# Varying a minibinder against a pentapeptide repeat protein

How can a helix grip a row of strands on which greasy side chains lie among acids, bases and hydroxyl groups? Covering nonpolar surface is generally favorable, but stripping water from a neighboring charge has a cost. This was the problem that a site on a pentapeptide repeat protein from Catenulispora posed to a 63-residue minibinder.

Target sequence: MISMPSSQPIPPARPDLPPLAELAPLDSRVRDEGQYEYQRVSEVSWDDVFASHARFSQCLLAEVTVVGGEWSKTTFADVRLEDSRLLGPDLSASHWRDTELVRGIASGVQWHDADVRRVHFDQVKLDAVNFRGAALTDVVFTDCLLREADFGGAKLTRVRFPGCTFEEADFSRAKLADVDLRGARLHFKAGLDALRGATIDGGQLVELAPAIAAHLGLRIG

Starting binder sequence: DPVFEQMLALYKELAEKLAASGLSSEQKDDKRKQVVKVMIAQMRGKISDEEAFRQVREIIAQV

Structure prediction before any mutation:
Amino acid sequence: MISMPSSQPIPPARPDLPPLAELAPLDSRVRDEGQYEYQRVSEVSWDDVFASHARFSQCLLAEVTVVGGEWSKTTFADVRLEDSRLLGPDLSASHWRDTELVRGIASGVQWHDADVRRVHFDQVKLDAVNFRGAALTDVVFTDCLLREADFGGAKLTRVRFPGCTFEEADFSRAKLADVDLRGARLHFKAGLDALRGATIDGGQLVELAPAIAAHLGLRIG
Amino acid sequence: DPVFEQMLALYKELAEKLAASGLSSEQKDDKRKQVVKVMIAQMRGKISDEEAFRQVREIIAQV
């Protein structure tokens, strides 16, 4: 017999970062195929930079502002991104593992076709983020706002959303395995049929009832 | 930077108006991209702060 699901989500293990004193300050310039390891970046602004196929490994990125730019296929491994603002960068087909994003804003970020493994989004405002075709595995979103998040065609495996708020989220053609929506406020734009196999509680069922009725074409009098 | 914070506040205002609009996802993406381009131009000094605010408010007004 399968025991009941955990009543408390367990975030992925924290990044394997050296002590802060061992992180060298990074030059603020990033470039295509750049390799950055054991670095600390603080209070840096990167606008419309070219950083495709770059790699950040065991880095602390604090109070970073990214506006636009080409970041496709860049890897983040054992990284902590904190108190940062990502406005519209192209992070398509990027690779994220053993990483945490803590506080801050990610708006209009292109994460389509990204591979996201063992990542914790903690208290992040995720507005109009594009996860189309992405693969998210062992990911926890804690206390995040997910306004107009697009998971179209995405594959989610062992993903949880404790304390999150969805507004106009799109799950069209998403494939979910072991996805737990409990603890979130739910408001979906599209893809109700793709929620097959997700876990919700009774209160969330009540919350979703109007959307389900509309999906079925019911009229309420 | 108070200028950047004001631009960010306008970007958030756009996001709320877009969410309440009947625009398609493609149309919404286009508006967001327009604002990002203005923000980049301002950050690089290609246009003044005042001109950047004007352009962003004009984009928001189209929603």

All structures and binding outcomes described here were predicted by computer rather than measured. Each variant was compared with the parent sequence, meaning the best design up to that point, and every change was made in the binder.

## 1. K28H

K28H moved predicted binding downward. In the parent, K28 on binder helix 2 formed a salt bridge with target E148, while lying close to the like charge of target K189. Histidine, shorter and mostly uncharged, offered E148 a hydrogen bond instead, and binder I40 lost its contact with target V67. The hydrogen bond was probably an incomplete substitute for the charge pair. The parent was kept.

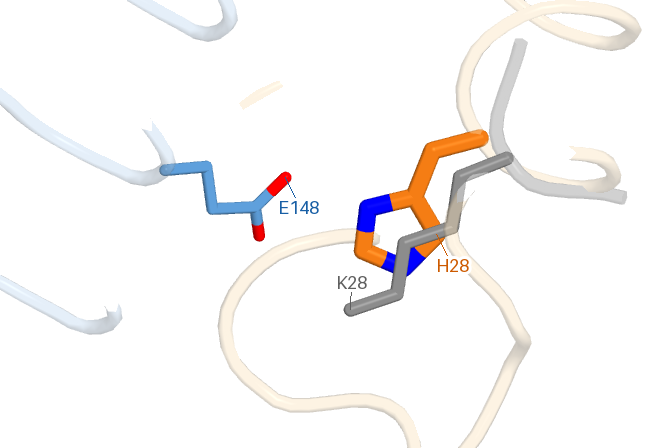
K28H is shown beside target E148, with the old side chain in gray, the new one in orange and the target residue in blue. Dashes in these pictures mark polar contacts in a single prediction; the text follows the consensus of the predictions, so the two can differ.

## 2. A15E and I40T

A15E and I40T in the binder greatly weakened predicted binding. A15, on helix 1, had made no lasting contact, whereas I40, on helix 2, had rested against target D48 and V67. The variant could not be placed reliably on the target, so its contacts were unknown. Threonine may have been too small and polar to cover V67, or the added glutamate may have fitted poorly. Neither change was tested alone, and both were dropped.

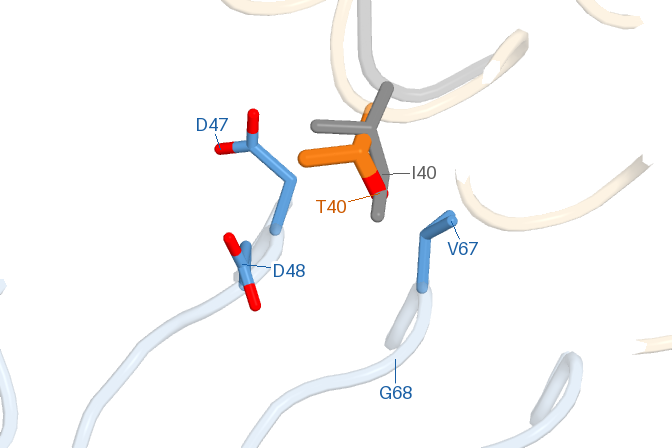
I40T is shown with target D47, D48, V67 and G68.

## 3. K12M

For binding to the target, K12M was predicted to be strongly beneficial. The lysine on helix 1 had only grazed target I105, and methionine settled against it. A flexible, uncharged side chain can cover an isoleucine without drawing a charge out of water, which likely explained the gain.

Elsewhere, binder A19 came to lie against target R147, and binder K28 packed against target E148 and no longer sat near target K189. Binder F4 lost touch with target L87. This variant became the parent sequence.

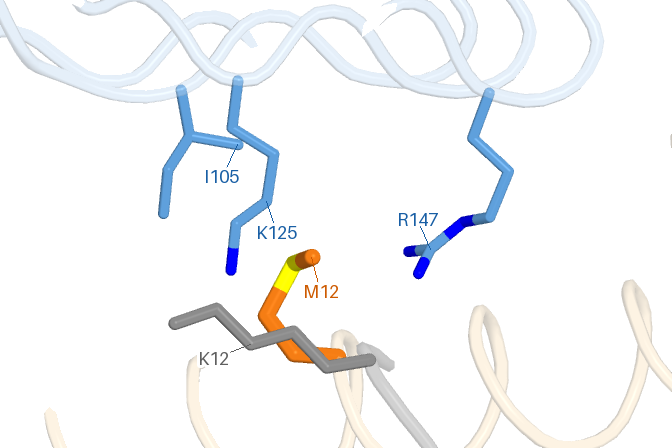
K12M is shown with target I105, K125 and R147.

## 4. R44A

Carrying R44A, the binder was predicted to bind about as well as the parent. R44, on helix 2, had formed a salt bridge with target D47 and a hydrogen bond to its backbone, while alanine made no consistent contact. Those interactions apparently added little, perhaps because water satisfied the same groups nearly as well. A contact can look convincing in a structure and still be dispensable. The parent, with R44, was retained.

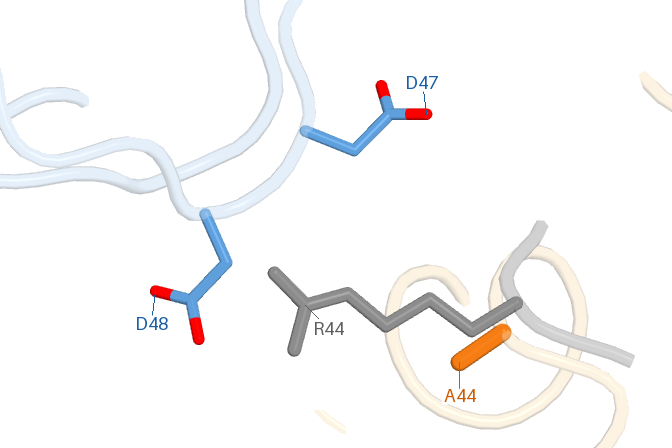
R44A is shown with target D47 and D48.

## 5. L8V, D30E and M39F

L8V, D30E and M39F sent predicted binding sharply downward. On helix 1, L8 had lain against target R85, L87 and I105, but valine met target S107 in a shifted pose. On helix 2, position 30 had no steady partner before or after, and F39 touched target L87 as methionine had.

In the new pose, binder D1 replaced binder E5 as the partner of target R85, and binder F4 and M7 reached target L87. F4 left target T65, and binder Y11 lost its hydrogen bond to target S107. Shrinking one side chain near L87 while enlarging another may have tipped the helices, though no single change could be blamed. The variant was set aside.

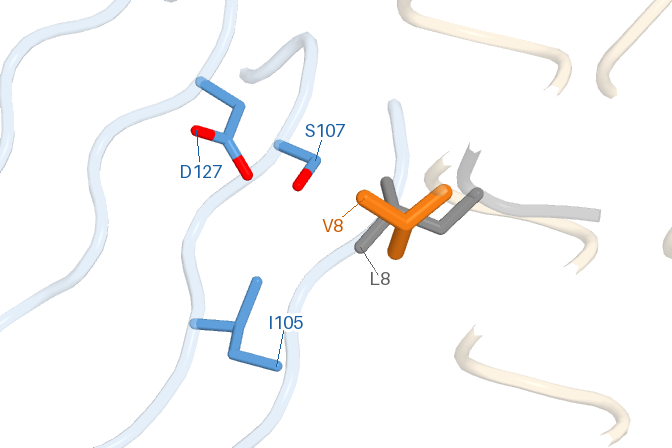
L8V is shown with target I105, S107 and D127, with the old binder laid onto the new pose.

## 6. E5D and I40Y

After E5D and I40Y, modelled binding was far worse than the parent's. E5, on helix 1, had formed a salt bridge with target R85. Aspartate carried the same charge on a chain one carbon shorter and scarcely reached it. On helix 2, tyrosine kept the isoleucine's contacts with target D48 and V67. The broken salt bridge was the visible loss, although the bulky ring may also have carried a cost. Neither change was kept.

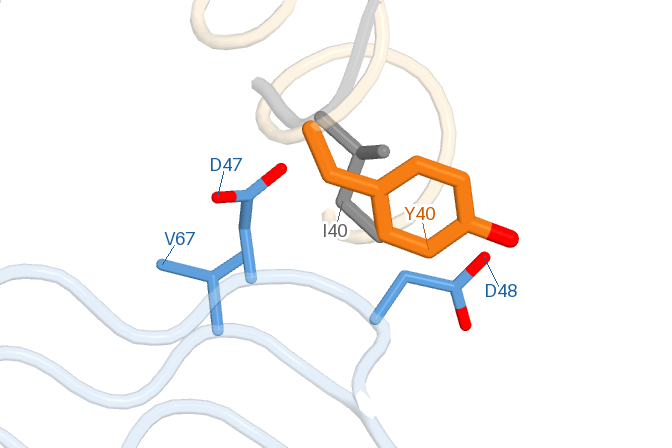
I40Y is shown with target D47, D48 and V67.

## 7. M12Q and R44K

M12Q and R44K in the binder weakened computed binding by a wide margin. Glutamine, close to methionine in size but polar, gave up the packing against target I105 and merely brushed it and target K125 and R147. K44 lost the arginine's bonds to target D47 and only skimmed target D48. Binder R32 gained a salt bridge with target E148, while binder Y11 lost its hydrogen bond to target S107.

Since R44A had been tolerated in this same parent, the loss of nonpolar cover at position 12 was the likelier cause. The parent stayed unchanged.

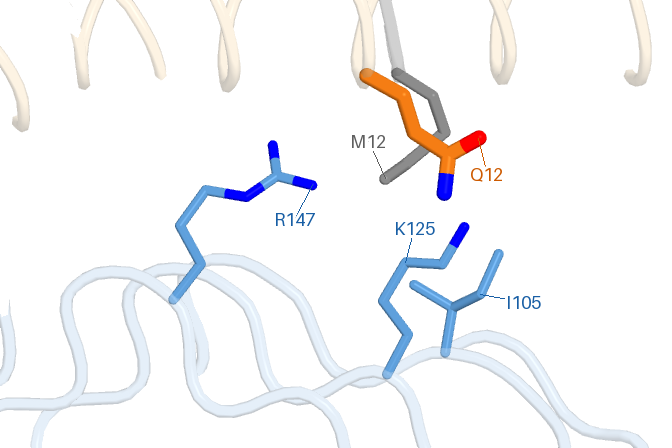
M12Q is shown with target I105, K125 and R147.

## 8. Y11Q, A19H and R44Y

For predicted binding, Y11Q, A19H and R44Y were highly detrimental. On helix 1, Y11 had covered target L87 and S107 and hydrogen-bonded to the serine, and A19 had sat against target R147. R44 had paired with target D47. No trustworthy placement emerged for the variant. Glutamine lacks tyrosine's broad ring, and histidine may have crowded R147, but these explanations remained conjecture. All three changes were discarded.

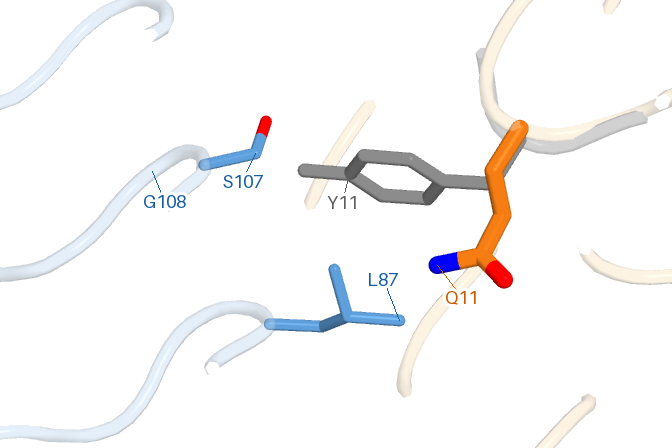
Y11Q is shown with target L87, S107 and G108, with the variant laid onto the parent's pose.

## 9. F4L and S25K

Carrying F4L and S25K, the binder was expected to bind better than the parent. On helix 1, F4 had touched target T65 and R85, and the smaller leucine kept only T65. On helix 2, S25 had hydrogen-bonded to target K189, whereas lysine formed a salt bridge with target D150. Binder M39 gained contact with target V67, and binder L8 drew away from target I105.

The new charge pair or the adjusted packing could have supplied the benefit. Both changes entered the parent sequence.

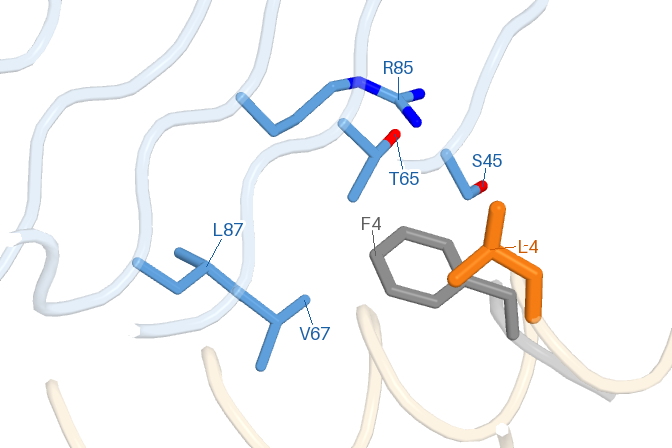
F4L is shown with target S45, T65, V67, R85 and L87.

## 10. K28I

K28I drove predicted binding steeply downward. Lysine had both lain along target E148 and paired with its charge, while the short, branched isoleucine found no stable partner. Binder K25 picked up a salt bridge with target D170, evidently without making up the difference. Alongside K28H, this suggested that losing E148 altogether cost more than holding it through a hydrogen bond. K28 was retained.

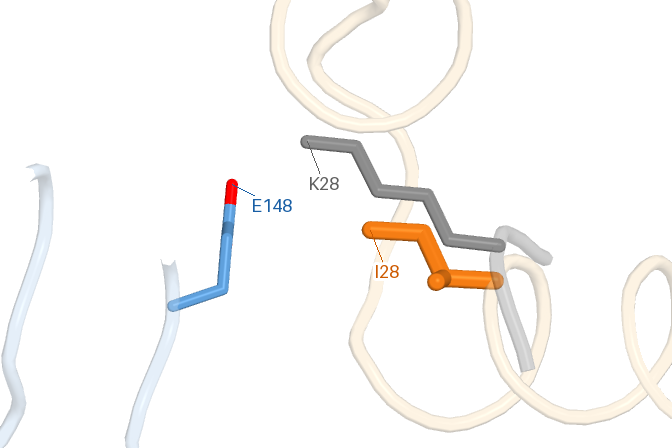
K28I is shown with target E148.

## 11. Y11V and A15H

After Y11V and A15H, both on helix 1, computed binding was much poorer than the parent's. Valine lost the tyrosine's packing and hydrogen bond, leaving target L87 and hardly reaching target S107. Alanine had only skirted target D127 and R147, but H15 lay against S107 and D127 and took over the hydrogen bonding to S107. Binder L4 lost its packing against target T65, as did binder K28 against target E148.

A replacement hydrogen bond thus did not rescue the variant. The tyrosine ring may have mattered in itself, or histidine may have disturbed the fit. The parent was kept.

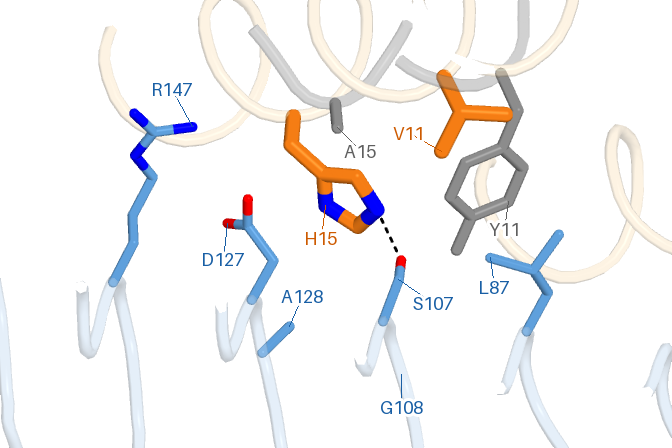
Y11V and A15H are shown with target L87, S107, D127 and R147.

## 12. K28Q, R32M and R44H

K28Q, R32M and R44H in binder helix 2 severely weakened predicted binding. All three original residues had formed salt bridges: K28 with target E148, R32 with target D127 and E148, and R44 with target D47. R32 had also rested on target A128. The variant's position on the target was too uncertain to interpret. Removing so much positive charge opposite these acids was a plausible cause, though the share due to R32 was unknown. None of the changes went forward.

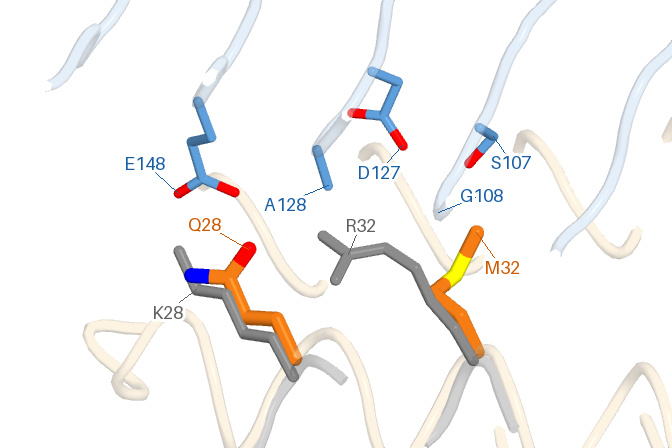
K28Q and R32M are shown with target D127, A128 and E148, with the variant laid onto the parent's pose.

## 13. L8V, M12L and E16D

For modelled binding, L8V, M12L and E16D, all on helix 1, were beneficial. V8 kept the leucine's contact with target R85 but let go of target L87. L12 covered target I105 as methionine had, and D16 preserved the glutamate's salt bridge with target R147. These contacts did not explain the gain.

L8V had also appeared in variant 5, so its effect could not be judged apart from its companions and background. All three changes joined the parent sequence.

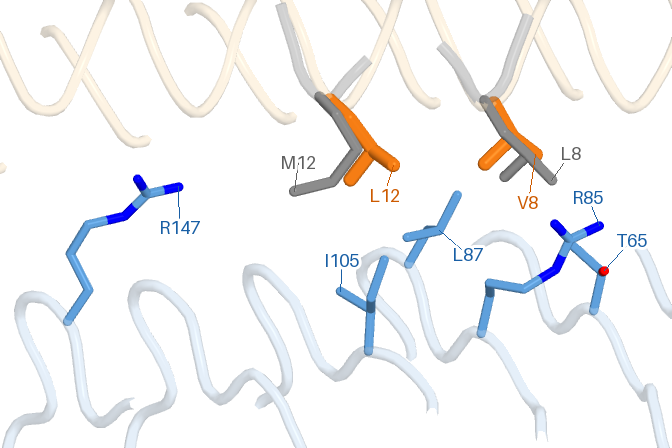
L8V and M12L are shown with target R85, L87, I105 and R147.

## 14. E5Q and V8D

Carrying E5Q and V8D, the binder was predicted to bind far worse than the parent. Both helix 1 positions had engaged target R85, E5 through a salt bridge and V8 through packing. No dependable binding arrangement was found for the variant. Glutamine removed the charge that had paired with R85, and aspartate may have put a poorly hydrated charge near target L87. The parent was retained.

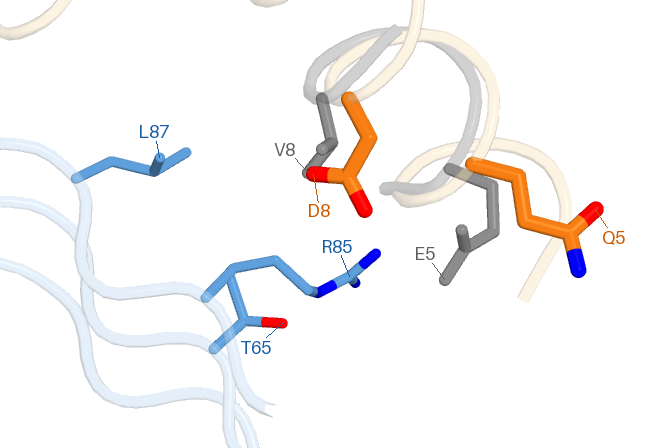
E5Q and V8D are shown with target T65, R85 and L87, with the variant laid onto the parent's pose.

## 15. K28Y

K28Y shifted predicted binding downward. Tyrosine still lay against target E148 but exchanged the salt bridge for a hydrogen bond. Binder V8 gained contact with target L87, and binder I40 slipped off target V67. As with histidine, a neutral hydrogen-bond donor seemed to replace lysine only in part. The change was dropped.

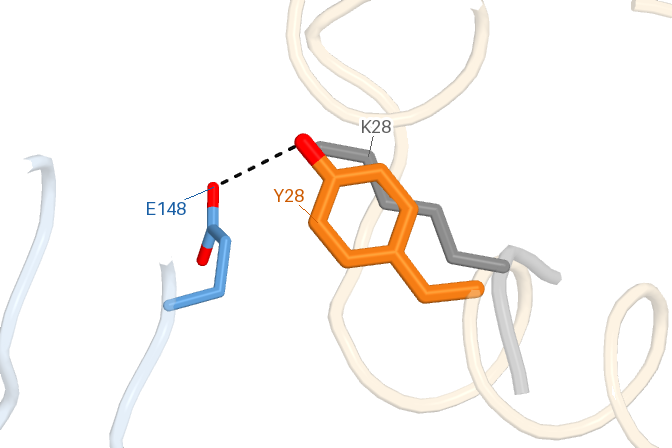
K28Y is shown with target E148.

## What this target wants from a binder

Variant 13 was the best design overall, with predicted binding far better than that of the start. It differed from the start by F4L, L8V, K12L, E16D and S25K, and its interface was modelled with confidence.

Final binder sequence: DPVLEQMVALYLELADKLAASGLSKEQKDDKRKQVVKVMIAQMRGKISDEEAFRQVREIIAQV

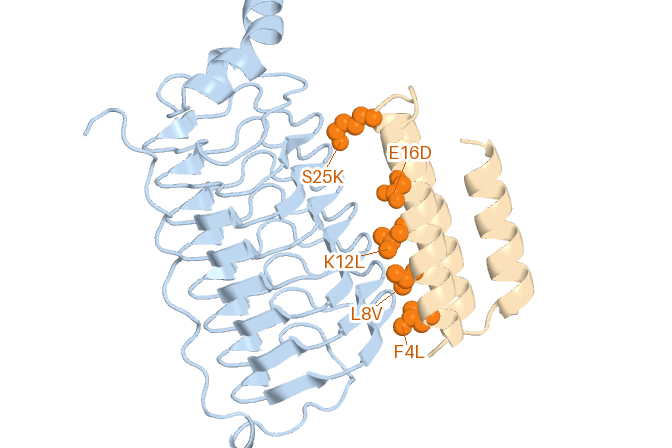
The whole final complex is shown with the target in pale blue, the binder in pale orange and the side chains that differ from the start as orange spheres.

The predictions most clearly favored a nonpolar side chain at binder position 12, methionine or leucine, over target I105, and a lysine at position 28 opposite target E148. Both positions were probed by single changes.

On the weaker evidence of combined changes, they favored keeping binder Y11 across target L87 and S107, binder E5 within reach of target R85, and binder I40 against target D48 and V67. Leucine or valine served at binder position 8. In the final model, binder L4 also met target T65, binder D16 and A19 met target R147, and binder M39 and M43 covered target V67. Binder R44 paired with target acids, yet had appeared dispensable when changed alone.

The predictions argued against polar residues at position 12 and uncharged ones at position 28. More tentatively, they disfavored removing the ring at position 11, placing an acid at position 8, or stripping helix 2 of its positive charges.